The binder covered a largely β-sheet surface of the ApaG protein from Pseudomonadota, along with the loops around it. This surface offered exposed backbone for strand pairing, hydrophobic patches on either side, and scattered charged side chains.

Target sequence: MSDVTENLKFEIEVDCKYLDHQSKPDSEQYVFAYTINIINRSEVSAQLLRRHWIITDANGDEQEVKGDGVIGEQPHIEPGESYQYTSGAILKTPLGTMQGSYQMKDANGEEFDAPIPLFSLTKPGVLN

Starting design, a 70-residue minibinder: LLVEFFALPGRITATLIQGRDVLHIERVPPEEFRRRLRRFLREAVGMTPAEARERADDLVNVARELDRMN

The predicted pose of the binder on its target:
């Protein structure tokens, strides 16, 4: 019950960049960096335990990624604080999407999901 | 080939997916990442040894760039 309320109080912002210098389109290597900002707007601290991603490319291939933490950490995020990190993905197409959730644990030991809104991985100019 | 990267500091975490073949790498040094990646690229993706070496070097460099951005 409280985990639903805490979930609604976690705000997740995403910024995505195409890394042109690291990408090799002739070899179907399209590199994207995404910066995630996780904002705890609730009154309770929570720990990020795991990540769950659904990654979809332009061919409609959907892949699932699960893992412990983010960037090798399981941060505790206090009320009013934010946690920011940058990570990356490589797709075989210049377009794709990511969405998912973080598995969190509040101060009472209750686990809940913080949903990650769908965002696009887009090479500049590909739609033109 | 899909790759999801986390790289910090001196360690690489990644999930590599080709079809049904999945390689999970958790907090390993770049040299170990390169070795396991080359094997995966040859065996699951079907690259020649030369292709796998080149691609593995590229992916190590991607991981380094992501580390710099943190």
């Amino acid at each position: 019950m409280s985990d639903v309320t805490e979930n609604l109080k976690f705000e997740i912002e995403v910024d995505c960049k195409y890394l042109d210098h690291q990408s090799k389109p002739d070899s179907e290597q399209y590199v994207f960096a995404y910066t995630i900002n996780i904002i705890n707007r609730s009154e309770v601290s929570a720990q990020l335990l795991r990540r769950h991603w659904i990654i979809t490319d332009a061919n409609g291939d959907e892949q699932e990624v699960k893992g412990d933490g983010v960037i090798g950490e399981q941060p505790h995020i206090e009320p009013g604080e934010s946690y920011q990190y940058t990570s990356g993905a490589i797709l075989k197409t210049p377009l794709g999407t990511m969405q998912g959730s973080y598995q969190m644990k509040d101060a009472n030991g209750e686990e809940f999901d913080a949903p990650i809104p769908l965002f696009s991985l887009t090479k500049p100019g590909v739609l033109n | 080939l899909l790759v999801e990267f986390f790289a910090l500091p001196g360690r690489i975490t990644a999930t590599l997916i080709q079809g049904r073949d999945v390689l999970h790498i958790e907090r390993v040094p770049p040299e170990e990442f390169r070795r396991r990646l080359r094997r995966f690229l040859r065996e699951a993706v079907g690259m020649t040894p030369a292709e796998a070496r080149e691609r593995a070097d590229d992916l190590v460099n991607v991981a380094r760039e992501l580390d710099r951005m943190n």

The binder's first strand paired with the backbone of target Gly88 and Ile90, and its Glu4 formed a salt bridge with target Arg51. Its second strand rested against target Gln63 and Val65, while its second helix ran from target Lys24 and Gln29 toward Thr86. All structures and outcomes here were computed, and the verdicts describe predicted interface quality with no experiment behind them. Each mutation was made in the binder, on the best design so far, and judged against that design.

## Design 1: Val3→Thr

Val3→Thr, in the first strand, was predicted to be tolerated. Both residues lay against target Ile90 and shared a backbone hydrogen bond with it. Threonine has nearly the same branched shape as valine, which probably let it preserve the strand pairing despite its hydroxyl group. With nothing gained, the starting design was kept.

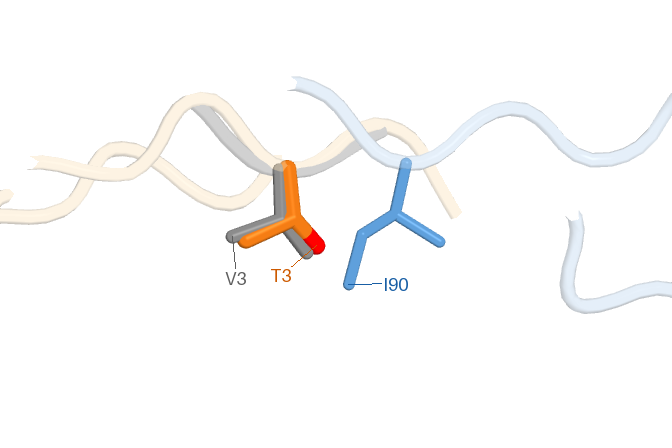
Val3→Thr beside target Ile90, with the old side chain in gray, the new one in orange and the target in blue. Each close-up shows one of several predicted models, with close polar atoms joined by dashes; only those that persist from model to model count as bonds in the text.

## Design 2: Met69→Ile

At the end of the second helix, Met69→Ile was predicted to be damaging. Methionine had reached target Leu19, Ala33 and Thr86, whereas isoleucine met only Thr86. The shorter, branched side chain was apparently unable to extend into the hydrophobic patch, and a new contact between binder Phe5 and target Gly88 did not compensate. Met69 stayed.

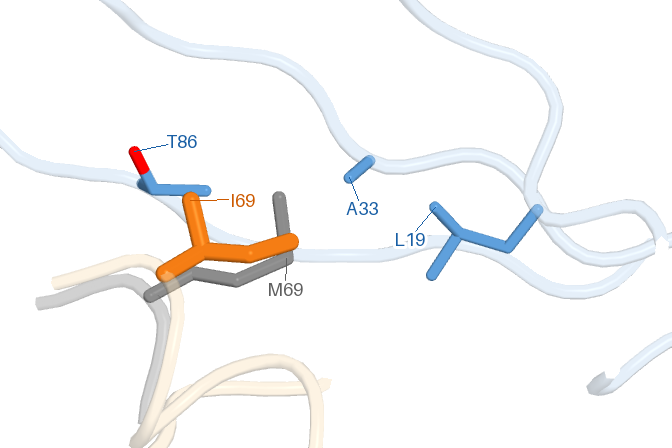
Met69→Ile with target Leu19, Ala33 and Thr86.

## Design 3: Leu2→His

The prediction for Leu2→His, early in the first strand, was that it would be damaging. Leucine had touched target Ile55 and Gln63, and histidine kept only Gln63. Although binder Glu4 gained a hydrogen bond to target Trp53, the loss of hydrophobic contact with Ile55 plausibly mattered more. The mutation was dropped.

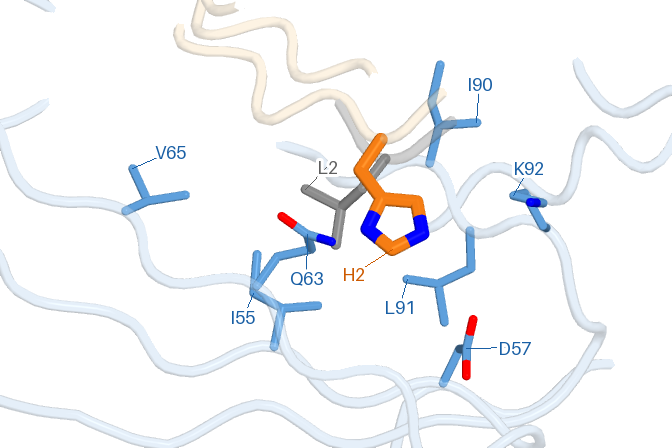
Leu2→His among target residues including Ile55, Gln63, Val65 and Leu91.

## Design 4: Phe6→Ala

Phe6→Ala, farther along the first strand, was predicted to be advantageous. The phenyl ring had contacted target Arg51, Val70, Ile71, Tyr85 and Ser87, while alanine only grazed that area. Elsewhere, binder Glu4 settled against target Trp53 and Ile55, and binder Leu59 met target Ile90.

One reading is that the ring was too bulky for its site and had kept the rest of the binder from seating well. A side chain can touch many neighbours and still fit poorly. Ala6 was carried forward.

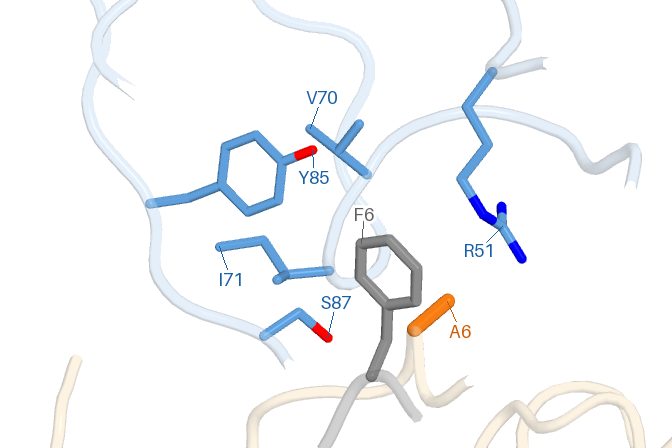
Phe6→Ala with target Arg51, Val70, Ile71, Tyr85 and Ser87.

## Design 5: Leu2→Phe

Made on the Ala6 design, Leu2→Phe was predicted to be tolerated. Phenylalanine kept leucine's contacts with target Ile55 and Gln63 and also reached Val65 and Leu91. Meanwhile, binder Glu4 lost touch with target Ile55, as did binder Leu59 with target Ile90. The local gains may have been offset by these losses, and Leu2 was retained.

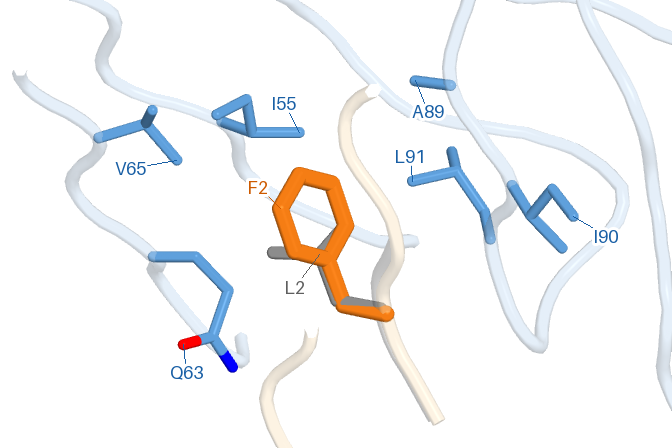
Leu2→Phe near target Ile55, Gln63, Val65 and Leu91.

## Design 6: Asn70→Lys

Changing the binder's last residue, Asn70→Lys, was predicted to be damaging. Asparagine had rested against target Thr86 and formed a hydrogen bond to its backbone. Lysine lost that bond and hardly reached Thr86, and the contact of binder Leu59 with target Ile90 also disappeared. A short amide probably matched this stretch of backbone better than a long, flexible, charged side chain. Asn70 remained.

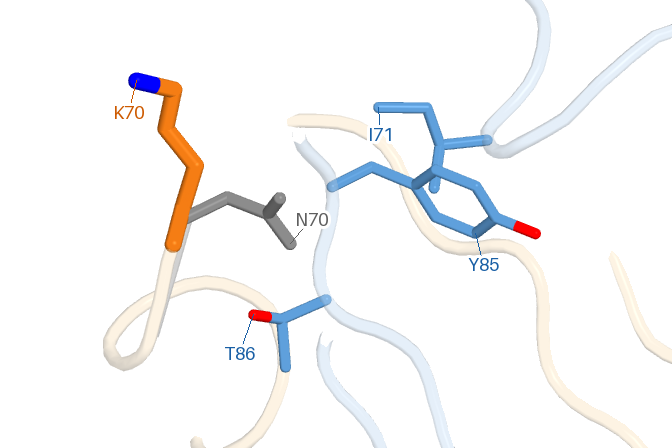
Asn70→Lys with target Ile71, Tyr85 and Thr86.

## Design 7: Leu1→Ala

Leu1→Ala, at the binder's N-terminus, was predicted to be severely damaging. Leucine had only brushed target Ile90, Leu91 and Lys92, and alanine sat against Lys92, so the local contacts did not explain so large an effect.

The neighbouring strand changed more. Binder Leu2 lost target Ile55 and Gln63, and binder Glu4 also lost Ile55, although binder Arg27 gained target Gly72. Leu1 may therefore have helped hold the start of the strand in position, and it was kept.

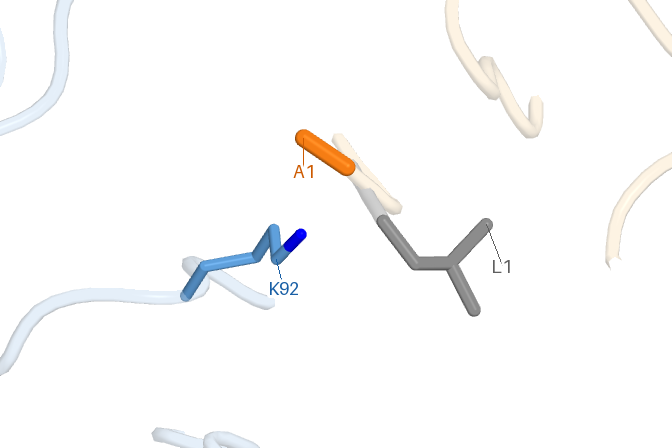
Leu1→Ala next to target Lys92.

## Design 8: Pro9→Arg

In the loop after the first strand, Pro9→Arg was predicted to be advantageous. Proline had made no lasting contact with the target, whereas arginine formed a salt bridge with target Glu73. Binder Ala6, Leu8 and Arg27 also came against target Ile71, Glu73 and Gly72, respectively. In exchange, binder Phe5 lost its backbone hydrogen bond to target Ser87, and binder Glu4 and Leu66 parted from target Ile55 and Ala33, respectively.

The mutation both added a charge and removed proline's constraint on the backbone, so the benefit could have come from a better-seated loop and need not have depended on the salt bridge. This became the best design so far, carrying Ala6 and Arg9.

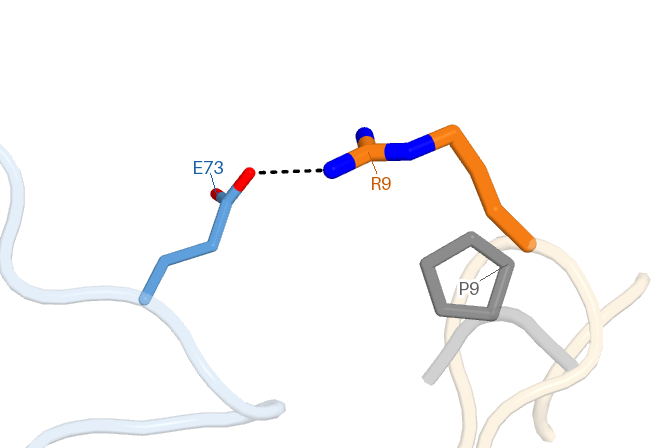
Pro9→Arg beside target Glu73.

## Design 9: Asn70→Leu

Asn70→Leu, at the C-terminus, was predicted to be strongly damaging. Leucine lay against target Tyr85 and Thr86, and binder Ala6 gained a contact with target Ser87, but the hydrogen bond to the Thr86 backbone was gone. Leucine is close to asparagine in size, which suggests that filling the space could not replace the amide's polar interaction. The mutation was not kept.

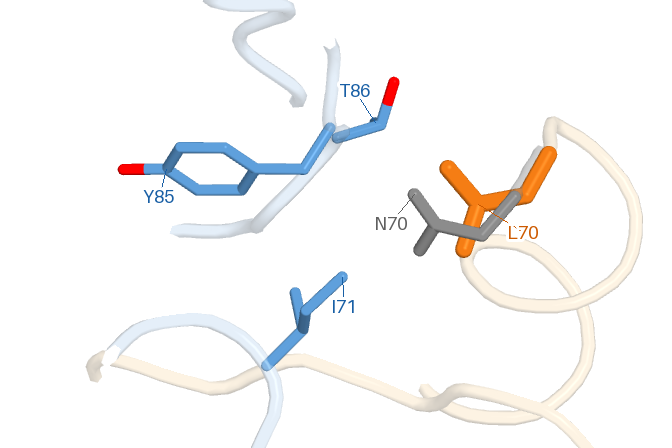
Asn70→Leu near target Ile71, Tyr85 and Thr86.

## Design 10: Asn70→Ile

At the same position, Asn70→Ile was predicted to be severely damaging as well. Isoleucine made no hydrogen bond to target Thr86 and only skimmed it. Binder Met69 also lost its contact with that residue, while binder Ala6 again met target Ser87. A nonpolar side chain branched close to the backbone seemed both to miss the polar partner and to disturb the end of the helix. Asparagine stayed in place.

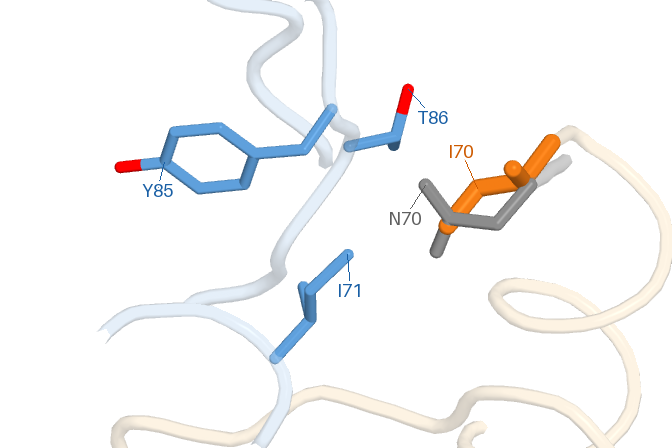
Asn70→Ile alongside target Ile71, Tyr85 and Thr86.

## Design 11: Leu2→Phe

Leu2→Phe, this time with Arg9 present, was again predicted to be tolerated. As before, the ring added target Val65 and Leu91 to the contacts with Ile55 and Gln63. Here binder Glu4 lost its contact with target Trp53. In both backgrounds the site seemed to have room for a larger hydrophobic residue without rewarding it, and leucine was kept.

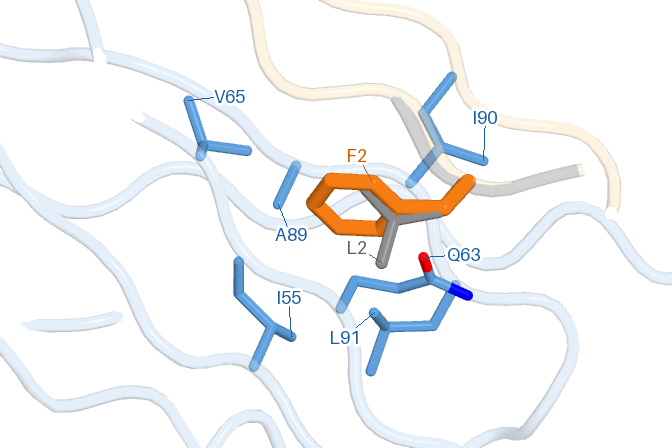
Leu2→Phe with target residues including Ile55, Gln63, Val65 and Leu91.

## Design 12: Ile17→Leu

In the second strand, Ile17→Leu was predicted to be neutral. Either isomer leaned on target Gln63, and the only addition was a contact between binder Leu2 and target Leu91. The position of the side chain's branch apparently mattered little here. The best design so far was unchanged.

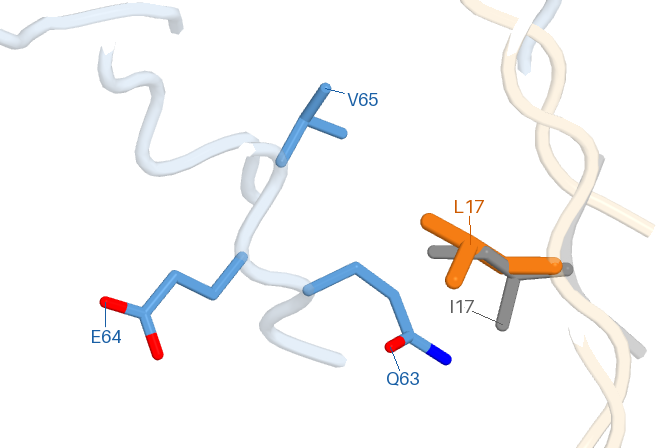
Ile17→Leu by target Gln63, Glu64 and Val65.

## Design 13: Arg9→Asn

The loop mutation Arg9→Asn was predicted to be tolerated. Asparagine gave up the salt bridge with target Glu73 and found no stable partner on the target, yet the other contacts held. This suggests that the benefit of Pro9→Arg came mainly from replacing proline, since a neutral residue with no salt bridge did about as well. Arg9 was nevertheless retained, as asparagine offered no improvement.

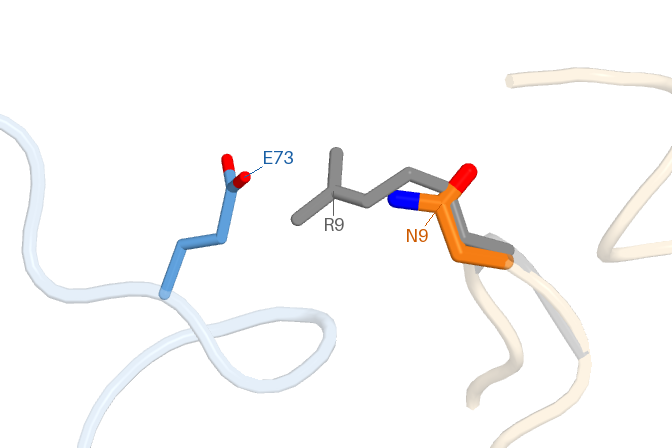
Arg9→Asn near target Glu73.

## Design 14: Asn70→His

Back at the C-terminus, Asn70→His was predicted to be damaging. Histidine preserved both the contact with target Thr86 and the hydrogen bond to its backbone. However, binder Met69 lost touch with Thr86, and binder Ala6 picked up target Ser87.

The hydrogen bond alone was thus apparently not enough, and the larger ring may have shifted the end of the helix. Taken together, the variants at this position pointed to a need for both asparagine's polarity and its compact shape. Asn70 was kept.

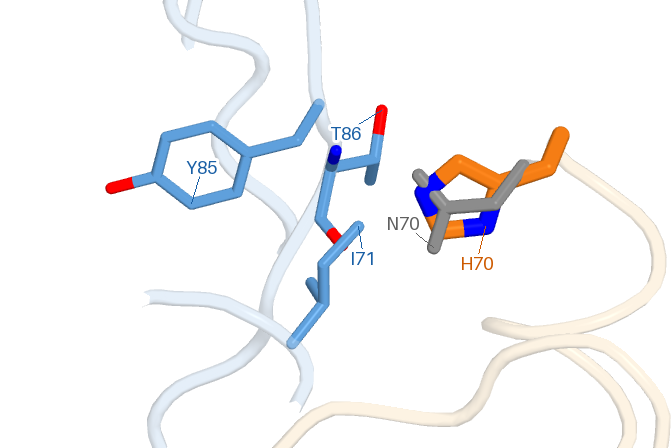
Asn70→His with target Ile71, Tyr85 and Thr86.

## Design 15: Phe5→Ile

Phe5→Ile, in the first strand, was predicted to be advantageous. Isoleucine kept the backbone hydrogen bond and close contact with target Gly88, but no longer reached target Ile90. Binder Val62 now met Ile90 instead, and binder Leu2 gained target Leu91, while binder Glu4 lost target Trp53.

Residues branched at the β-carbon favor strand conformations, and removing the ring may also have let the second helix sit closer to the target. Either effect could have contributed. Ile5 joined Ala6 and Arg9 in the best design so far.

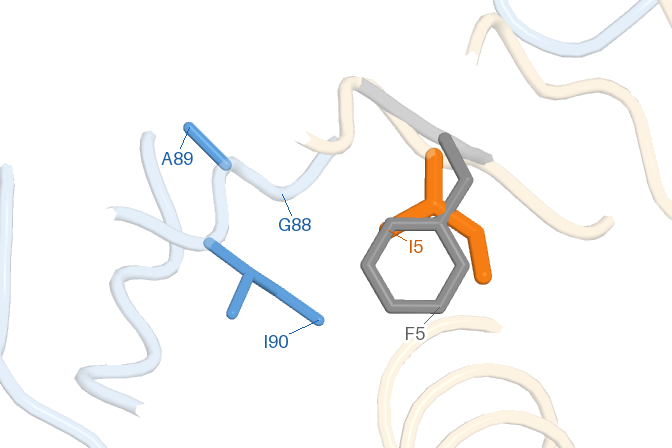
Phe5→Ile along target Gly88, Ala89 and Ile90.

## Design 16: Arg55→Ser

On the second helix, Arg55→Ser was predicted to be tolerated. Arginine had lain against target Gln29 and formed hydrogen bonds with it and with the backbone of target Ser27. Serine made no persistent contact, while binder Leu66 regained target Ala33. Hydrogen bonds at the rim of an interface compete with water, which may be why losing these made little difference. Arg55 was left in place.

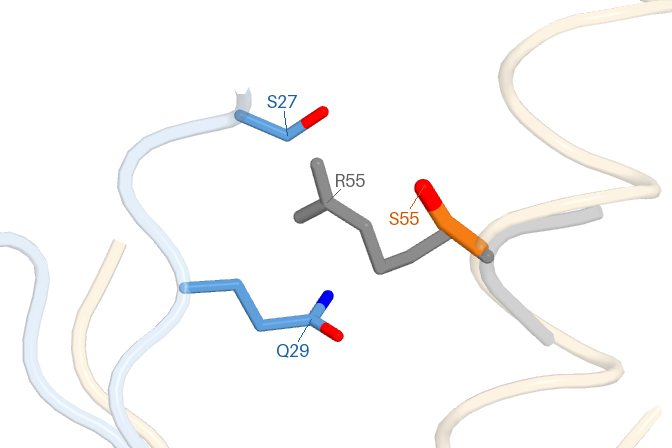
Arg55→Ser with target Ser27 and Gln29.

## The resulting binder

The best design overall was Design 15, which combined Phe6→Ala, Pro9→Arg and Phe5→Ile. It was predicted to be far better than the starting design, and its interface was modelled with confidence.

Final sequence: LLVEIAALRGRITATLIQGRDVLHIERVPPEEFRRRLRRFLREAVGMTPAEARERADDLVNVARELDRMN

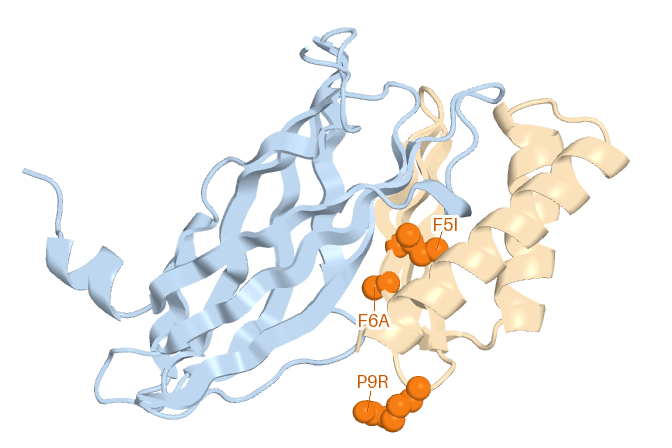
The final complex, with the target in pale blue, the binder in pale orange and the side chains that differ from the start as orange spheres.

## What the target wants from a binder

The predictions favored a first strand paired through binder positions 3 and 5 with the backbone of target Ile90 and Gly88. Valine or threonine served at position 3, while isoleucine at 5 and alanine at 6 each outperformed phenylalanine. Position 2 suited a hydrophobic residue able to reach target Ile55, either leucine or phenylalanine, and Leu1 mattered far more than its light contacts implied. The salt bridge from binder Glu4 to target Arg51 persisted, although no mutation tested its value.

At the binder's other end, the predictions favored a long, flexible methionine at 69, reaching target Leu19 and Ala33, and a compact, polar asparagine at 70, hydrogen-bonded to the backbone of target Thr86. There was more freedom at binder position 9 (arginine or asparagine), 17 (isoleucine or leucine) and 55 (arginine or serine).

The predictions argued against proline at binder position 9, phenylalanine at 5 or 6, histidine at 2, isoleucine at 69 and every replacement tried for Asn70. They penalized most heavily the shortening of Leu1 to alanine and the placing of leucine or isoleucine at position 70.